Mutating an antibody Fv against the HicA toxin

This site on HicA, the toxin of a gammaproteobacterial toxin-antitoxin system, poses a problem of mixed chemistry. Its largely helical surface sets hydrophobic side chains among small polar groups and charges of both signs, so a binder must cover greasy patches without stranding their polar neighbours.

The target sequence is: MTKIIYTNVITAFKGAGTSMRCQEAKALLRKLDFELKDGRRGGHKVYTHPHIASFTSGSLNCDHGRNPEIKKPYIKKIIKVLEKYENELVKYLEKRNE

The starting Fv is: VH: QVQLQESGPGLVKPSETLSLTCTVSGFSSSDYYDHWVRQAPGKGLEWLGVIDDSGSAGYNTPFTSRLTISVDTSKNQFSLKLSSVTAADTAVYYCARSIKQALDHWGQGTLVTVSS VL: EIVLTQSPDFQSVTPKEKVTITCRASQSVVNLLHWYQQKPDQSPKLLIKHATGLVSGIPSRFSGSGSGTDFTLTINSLEAEDAATYYCQQTYSVRSTFGQGTKLEIK

This is the structural model for those sequences.
């Protein structure tokens, strides 16, 4: 069942329009056990994965306001990361369930 | 085009095991997941569980102790076994296939009645 | 468990009217919500995937909107053949769930 978790997350990002709410993007990444940290600037976020040694980090920017969003360029970057590390993520998730 | 067909007994006695098979025909070029869904007479749709082509399955919470879903990729079949059935398990049982989340393809459904 | 609550449970409608059906999720499902049509004695048929994506072959009078917790299926100009029960489904969780259904019938 762990592959379906990966599939659900990447499908949500691919199905987003020009933007996505920042909290939803963060929740999707956390389903795959990415860790998110605030950067030095207020809207800047850095995501890492403590169990995927080949991945260093990615970044995204949440805009300001009551319902912050991330824009399509950051959504595309997240999709590329998820595609690049699909096998490692799925294998990690399988081990997590053991 | 992908086609799904349910098969199995339409009548099952209480306390016994309900057993159904879904035969899948047609071509799928994408990753897929196979599901069981049921519908009690006059009621809504109830998702039962899902299986992938490696045999890894997931179940709806009320069914984790009674339900087994399995796959035989050499026969293009997947199956359902629901143990210890009661009248509450009387329903139309559908098999379905998802390609990218949504259930794109459905079987025609088979009524299973649990009765003495 | 993610509960999907549809409104209304039942609606009697006149052809050519605009019909809206809502689906509210107990927690955010992002855009992983799908809509199905089920006519009497038939299997469900997928109408909308990923909240807003109209499936190939489905008439353009059907549309979906929303994200997060609040979703809407719209039929802009109802036709008699649209009399059916409509279900939403979330796939955000591995344990998928359906809404309770909304029955539309023709006056």
């Amino acid at each position: 069942m762990t592959k379906i978790i990966y599939t659900n997350v990447i499908t949500a990002f691919k199905g987003a329009g020009t933007s996505m709410r920042c909290q939803e993007a963060k929740a999707l990444l956390r389903k795959l056990d990415f860790e998110l940290k605030d950067g030095r600037r207020g809207g800047h976020k850095v995501y890492t994965h403590p169990h995927i040694a080949s991945f260093t980090s990615g970044s995204l920017n949440c805009d300001h306001g009551r319902n912050p969003e991330i824009k399509k360029p950051y959504i595309k970057k997240i999709i590329k990361v998820l595609e690049k590390y699909e096998n490692e993520l799925v294998k990690y998730l399988e081990k997590r369930n053991e | 085009q992908v086609q799904l067909q349910e098969s199995g007994p339409g009548l099952v006695k209480p306390s016994e095991t309900l057993s159904l098979t879904c035969t899948v025909s047609g071509f799928s070029s994408s990753d897929y997941y196979d599901h069981w869904v049921r519908q009690a007479p006059g009621k809504g749709l109830e998702w039962l569980g899902v299986i992938d082509d490696s045999g890894s399955a997931g179940y709806n919470t009320p069914f984790t102790s009674r339900l087994t879903i399995s796959v035989d990729t050499s026969k293009n079949q997947f199956s359902l076994k629901l143990s210890s059935v009661t009248a509450a398990d009387t329903a139309v049982y559908y098999c379905a296939r998802s390609i990218k989340q949504a259930l794109d393809h459905w079987g025609q459904g088979t009524l299973v009645t649990v009765s003495s | 468990e993610i509960v999907l609550t549809q409104s209304p449970d039942f609606q009697s409608v006149t052809p050519k009217e605009k019909v809206t059906i809502t689906c509210r999720a107990s927690q955010s499902v992002v855009n992983l919500l799908h809509w199905y049509q089920q006519k009497p004695d038939q299997s469900p048929k997928l109408l909308i995937k990923h909240a807003t994506g109209l499936v190939s072959g489905i008439p353009s009078r059907f549309s979906g909107s929303g994200s997060g917790t609040d979703f809407t299926l719209t039929i802009n100009s109802l036709e008699a053949e649209d009399a059916a029960t409509y279900y939403c489904q979330q796939t955000y969780s591995v344990r998928s769930t359906f809404g309770q259904g909304t029955k539309l019938e023709i006056k």

Every structure here is modelled, and every binding outcome is computed from those models rather than measured. Numbering runs sequentially along each chain. Antibody residues are marked heavy or light, and all others belong to the target.

The first mutant carries heavy p.Tyr33Phe in CDR-H1, where the tyrosine lies against Ile4 and Thr7 and hydrogen bonds to Thr7. The mutation is predicted to strengthen binding greatly, and this mutant becomes the current lead. Phenylalanine gives up the hydrogen bond but adds contact with Lys3, suggesting that ring packing matters more than the hydroxyl in this setting.

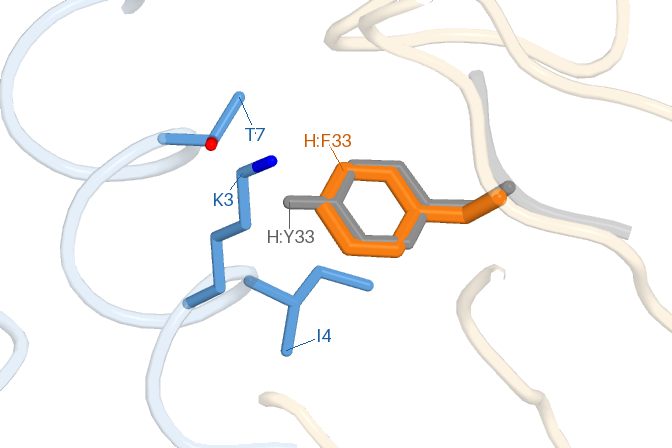
Heavy p.Tyr33Phe is shown with the old side chain gray, the new one orange, and target Lys3, Ile4 and Thr7 blue. In every panel, a dashed line is a polar contact in that particular model; a bond that most other predictions lack is treated as absent in the text.

Heavy p.Phe33Met replaces that ring, which spans Lys3, Ile4 and Thr7, with a flexible chain. It is predicted to be highly deleterious. No reliable bound arrangement emerges, perhaps because methionine lacks a broad, rigid face to lay on the helix.

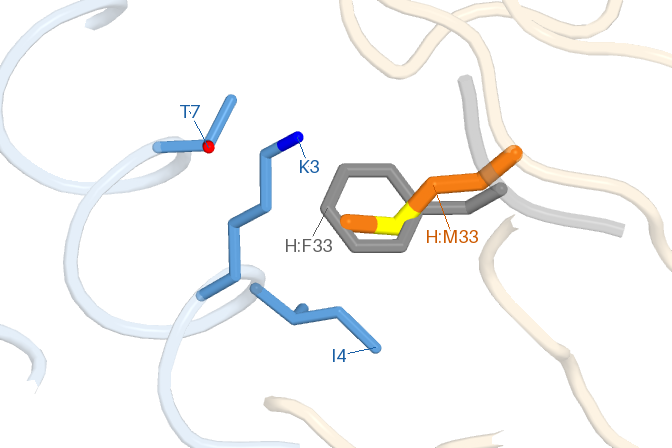
Heavy p.Phe33Met appears beside target Lys3, Ile4 and Thr7.

In CDR-L3, light p.Tyr92Phe alters a residue that rests on Leu28 and Lys31 and hydrogen bonds to Lys31 through its backbone. This is predicted to weaken binding sharply. Phenylalanine keeps those interactions, and heavy Gln101 even gains bonds to the target backbone, so the contacts do not explain the loss.

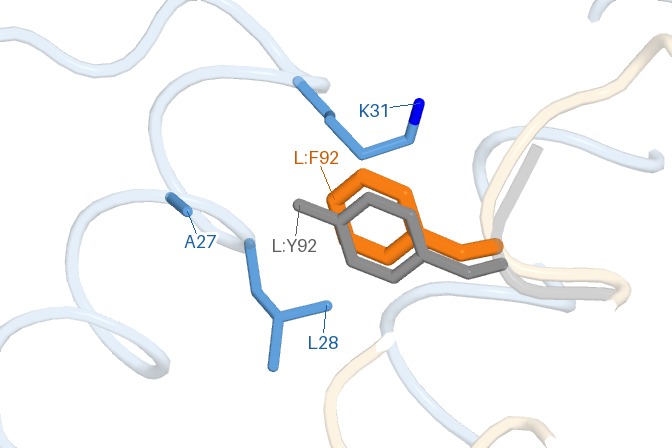
Light p.Tyr92Phe is drawn with target Ala27, Leu28 and Lys31.

The next mutant combines heavy p.Val50Ile/p.Gly58Val with light p.Tyr92Ser. In CDR-H2, the valine meets Ile4 and the glycine grazes Met1, while the light tyrosine covers Leu28 and Lys31. The combination is predicted to be very harmful. Heavy Ile50 still meets Ile4 and heavy Val58 settles against Met1, but light Ser92 trades ring packing for added hydrogen bonds to Asn8 and Lys31. The missing ring is a plausible cause, though not an isolated one.

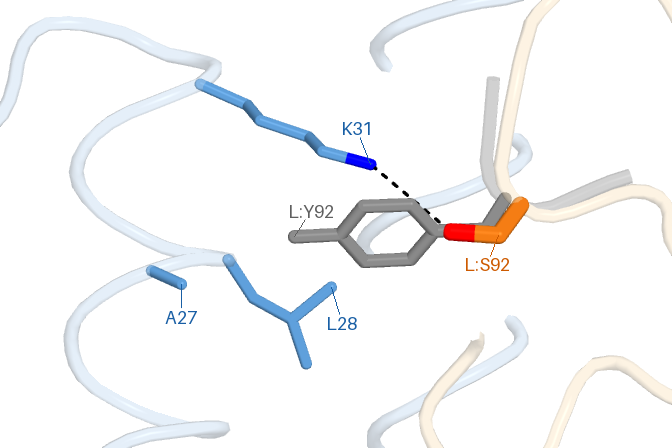
Light p.Tyr92Ser is shown near target Ala27, Leu28 and Lys31.

Heavy p.Lys100Asp reverses a CDR-H3 charge that sits close to the positive Lys14. The reversal is predicted to be beneficial and joins heavy Phe33 in the current lead. Aspartate only brushes Thr11, so the gain probably comes from relieving charge repulsion.

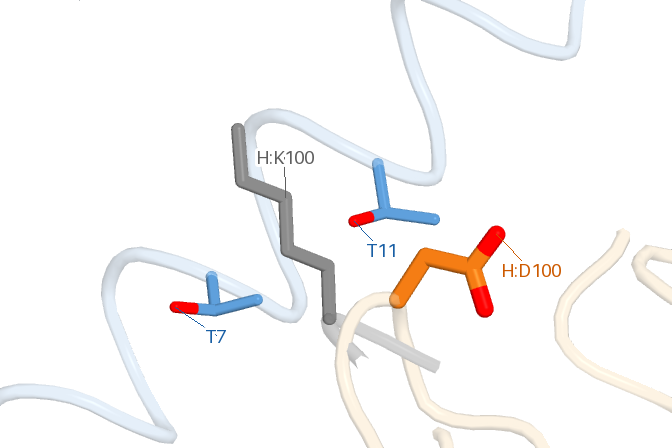
Heavy p.Lys100Asp appears with target Thr7 and Thr11.

Light p.Val30Thr/p.Leu32Trp/p.Val94Ala changes three aliphatic residues. In CDR-L1, light Val30 contacts Glu24 and Leu28, and light Leu32 covers Asn8, Thr11 and Ala12. In CDR-L3, light Val94 meets Ile4. Together the mutations are predicted to weaken binding severely, and the complex cannot be placed with confidence. Tryptophan may crowd the helix while the other changes reduce hydrophobic contact.

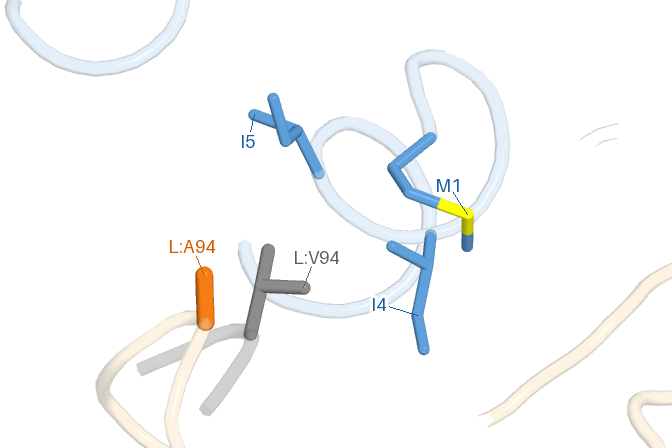
Light p.Val94Ala is overlaid on the current lead's pose, with target Met1, Ile4 and Ile5.

Heavy p.Phe33Pro/p.Asp100Leu comes with light p.His50Ala. These replace the ring on Lys3, Ile4 and Thr7, the aspartate near Thr11, and a CDR-L2 histidine lying against Thr11. This set is predicted to be strongly deleterious. Proline reaches only Ile4, leucine skims Thr7 and Thr11, and alanine has no lasting contact. A new bond from heavy Asp52 to the Met1 backbone apparently cannot offset the thinner packing.

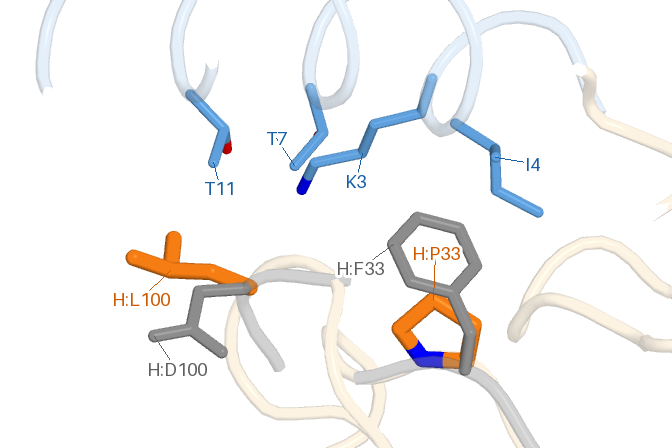
Heavy p.Phe33Pro/p.Asp100Leu is drawn with target Lys3, Ile4, Thr7 and Thr11.

Heavy p.Ser54Lys lengthens a CDR-H2 residue that has no consistent target partner. It is predicted to be neutral, and the current lead stands. The lysine forms a salt bridge with Glu94, whose benefit may be cancelled by the cost of shedding water and ordering a long side chain.

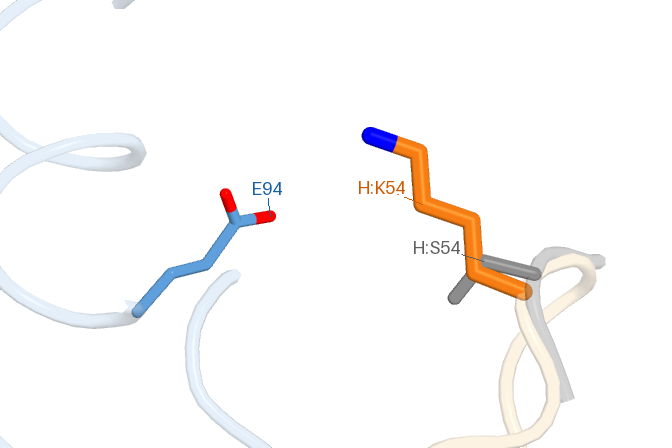
Heavy p.Ser54Lys is shown with target Glu94.

Another mutant joins heavy p.Asp53Ser/p.Gln101Leu to light p.Val30Ile. The aspartate grazes Lys3, and the valine meets Glu24 and Leu28. The CDR-H3 glutamine lies along Thr7, Asn8 and Thr11, hydrogen bonding to Asn8. These mutations are predicted to leave binding about the same and are not kept. Serine makes no steady contact, leucine packs against Ile4 and Thr7, and isoleucine retains the valine's partners. New hydrophobic contact may balance the hydrogen bonds lost to Asn8 and, in CDR-L1, to Glu24 and Gly15.

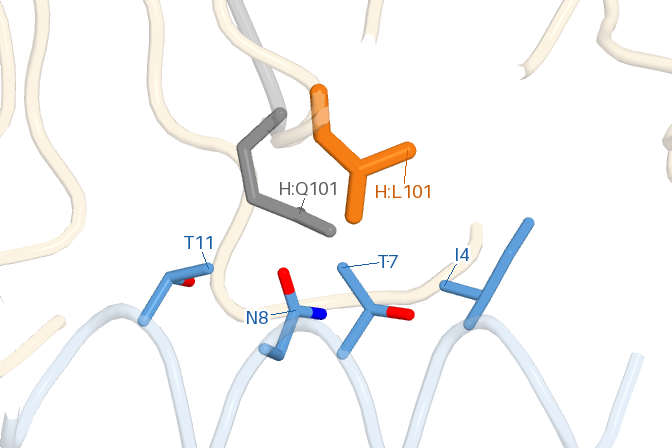
Heavy p.Gln101Leu appears among target Ile4, Thr7, Asn8 and Thr11.

Heavy p.Phe33Tyr/p.Ser54Lys/p.Gln101Gly alters the ring on Lys3, Ile4 and Thr7, the unpartnered serine, and the glutamine bonded to Asn8. The trio is predicted to be helpful, and all three mutations enter the current lead. Tyrosine keeps the ring's contacts and hydrogen bonds to Thr7 and the Lys3 backbone, lysine pairs with Glu94, and glycine scarcely reaches Asn8. Earlier, tyrosine fared worse than phenylalanine and the lysine alone made little difference. Removing the glutamine may let them sit better, but no mutant tests glycine alone.

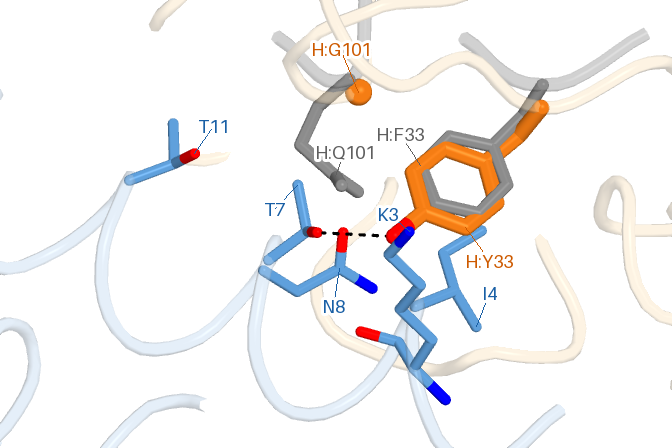
Heavy p.Phe33Tyr/p.Gln101Gly is drawn with target Lys3, Ile4, Thr7, Asn8 and Thr11.

Heavy p.Tyr33Met exchanges the restored tyrosine, which covers Lys3, Ile4 and Thr7. It is predicted to weaken binding greatly. Methionine touches Lys3 and Ile4 but loses Thr7 and the hydrogen bonds, again suggesting that a flexible chain cannot stand in for the ring.

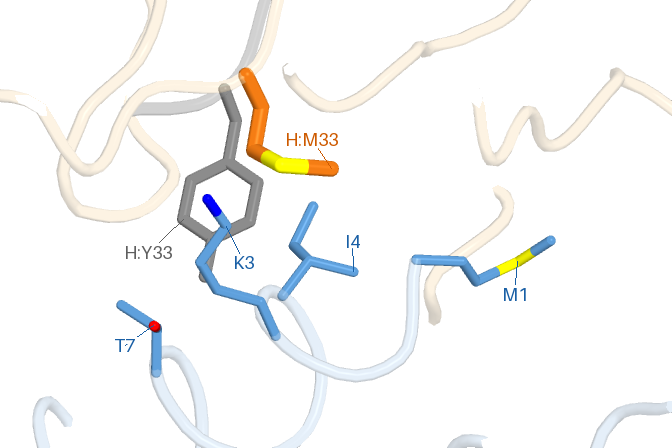
Heavy p.Tyr33Met appears beside target Met1, Lys3, Ile4 and Thr7.

Heavy p.Tyr33Trp/p.Asp52Leu is paired with light p.Ser93Gly. Besides the same tyrosine, this changes an aspartate in faint contact with Met1 and Lys3 and a serine skimming Asn8 and Lys31. The result is predicted to be very harmful. Tryptophan covers Ile4 and Thr7 without the tyrosine's hydrogen bonds, leucine meets Lys3, and the glycine backbone bonds to Asn8. The Glu94 salt bridge disappears. The larger ring may shift the fit, although either accompanying mutation could contribute.

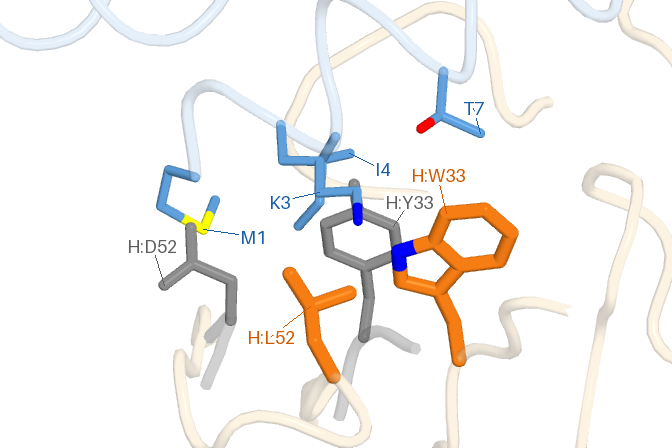
Heavy p.Tyr33Trp/p.Asp52Leu is shown with target Met1, Lys3, Ile4 and Thr7.

Heavy p.Lys54Phe with light p.Leu32Asp/p.Ser93His replaces the partner of Glu94, the leucine over Asn8, Thr11 and Ala12, and the serine near Asn8 and Lys31. This is predicted to be severely deleterious, and no dependable complex results. Burying a charge in place of leucine is a likely cost, but the three effects cannot be separated.

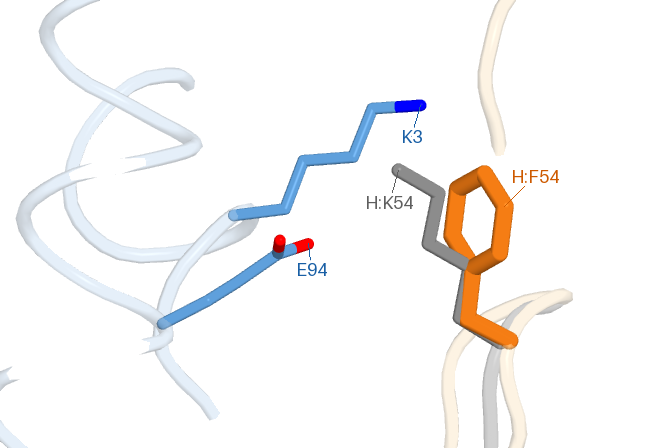
Heavy p.Lys54Phe is overlaid on the current lead's pose, with target Lys3 and Glu94.

Light p.Asn31Ile changes a CDR-L1 asparagine that touches Ala12 and hydrogen bonds to the backbones of Ala12 and Gly15. The swap is predicted to be harmless, with no clear gain, and is not carried forward. Isoleucine nestles against both residues and light Val30 gains contact with Ala12, so packing seems to compensate for the lost bonds.

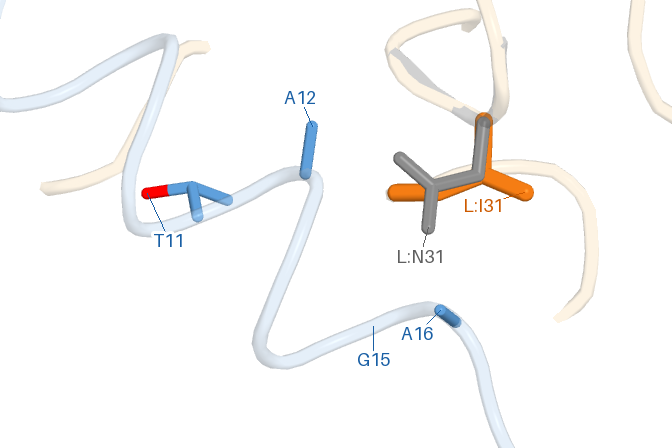
Light p.Asn31Ile is drawn with target Thr11, Ala12, Gly15 and Ala16.

Heavy p.Tyr33Thr puts a short, hydroxyl-bearing side chain where the ring spans Lys3, Ile4 and Thr7. It is predicted to weaken binding substantially. Threonine retains only Ile4, and both the Glu94 salt bridge and the light chain's packing against Thr11 vanish. The ring may therefore help position the wider interface.

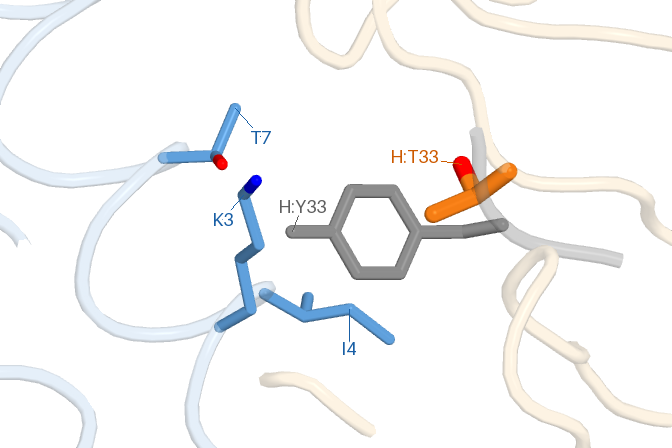
Heavy p.Tyr33Thr appears with target Lys3, Ile4 and Thr7.

Light p.Asn31Tyr returns to the asparagine bonded to the Ala12 and Gly15 backbones. This mutation is predicted to be highly harmful. Tyrosine lies against Gly15 and Ala16 without those bonds, while heavy Tyr33 loses its bond to Lys3 and light Tyr92 its bond to Lys31. Since isoleucine is tolerated here, the ring's bulk is a likelier cause than the loss of the amide.

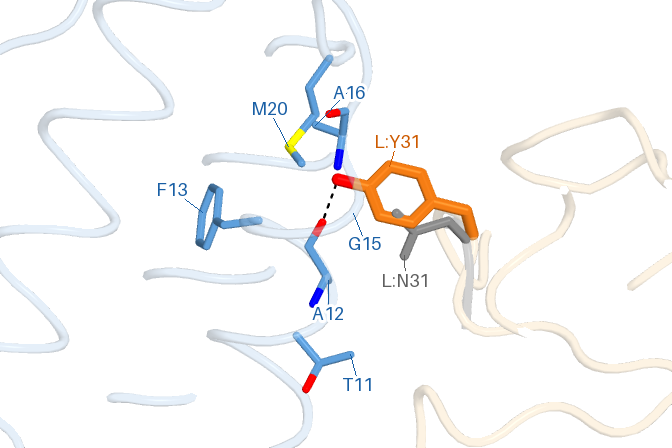
Light p.Asn31Tyr is shown near target Ala12, Gly15, Ala16 and Met20.

The best design overall differs from the start by heavy p.Ser54Lys/p.Lys100Asp/p.Gln101Gly, a combination predicted to strengthen binding greatly. Its sequence is: VH: QVQLQESGPGLVKPSETLSLTCTVSGFSSSDYYDHWVRQAPGKGLEWLGVIDDKGSAGYNTPFTSRLTISVDTSKNQFSLKLSSVTAADTAVYYCARSIDGALDHWGQGTLVTVSS VL: EIVLTQSPDFQSVTPKEKVTITCRASQSVVNLLHWYQQKPDQSPKLLIKHATGLVSGIPSRFSGSGSGTDFTLTINSLEAEDAATYYCQQTYSVRSTFGQGTKLEIK

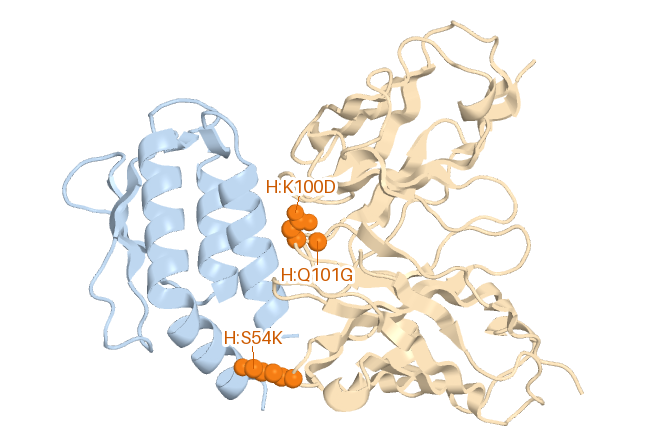
The final complex shows the target in pale blue and the binder in pale orange, with side chains that differ from the start as orange spheres.

Against this target, the predictions favor a six-membered aromatic ring at heavy 33, laid across Lys3, Ile4 and Thr7. Phenylalanine does better in the starting background, while tyrosine serves in the best design alongside heavy Lys54, which pairs with Glu94, and heavy Gly101. At heavy 100, near the target's Lys14, they prefer aspartate to a positive lysine.

On the light chain, they favor tyrosine at 92 against Leu28 and Lys31, and a moderately sized residue, asparagine or isoleucine, at 31. They also support keeping aliphatic side chains at light 30, 32 and 94, though that evidence comes only from combined mutations. The changes to avoid are small or flexible residues at heavy 33, removal of the light Tyr92 hydroxyl, a bulky ring at light 31, and probably bulk or charge at light 32.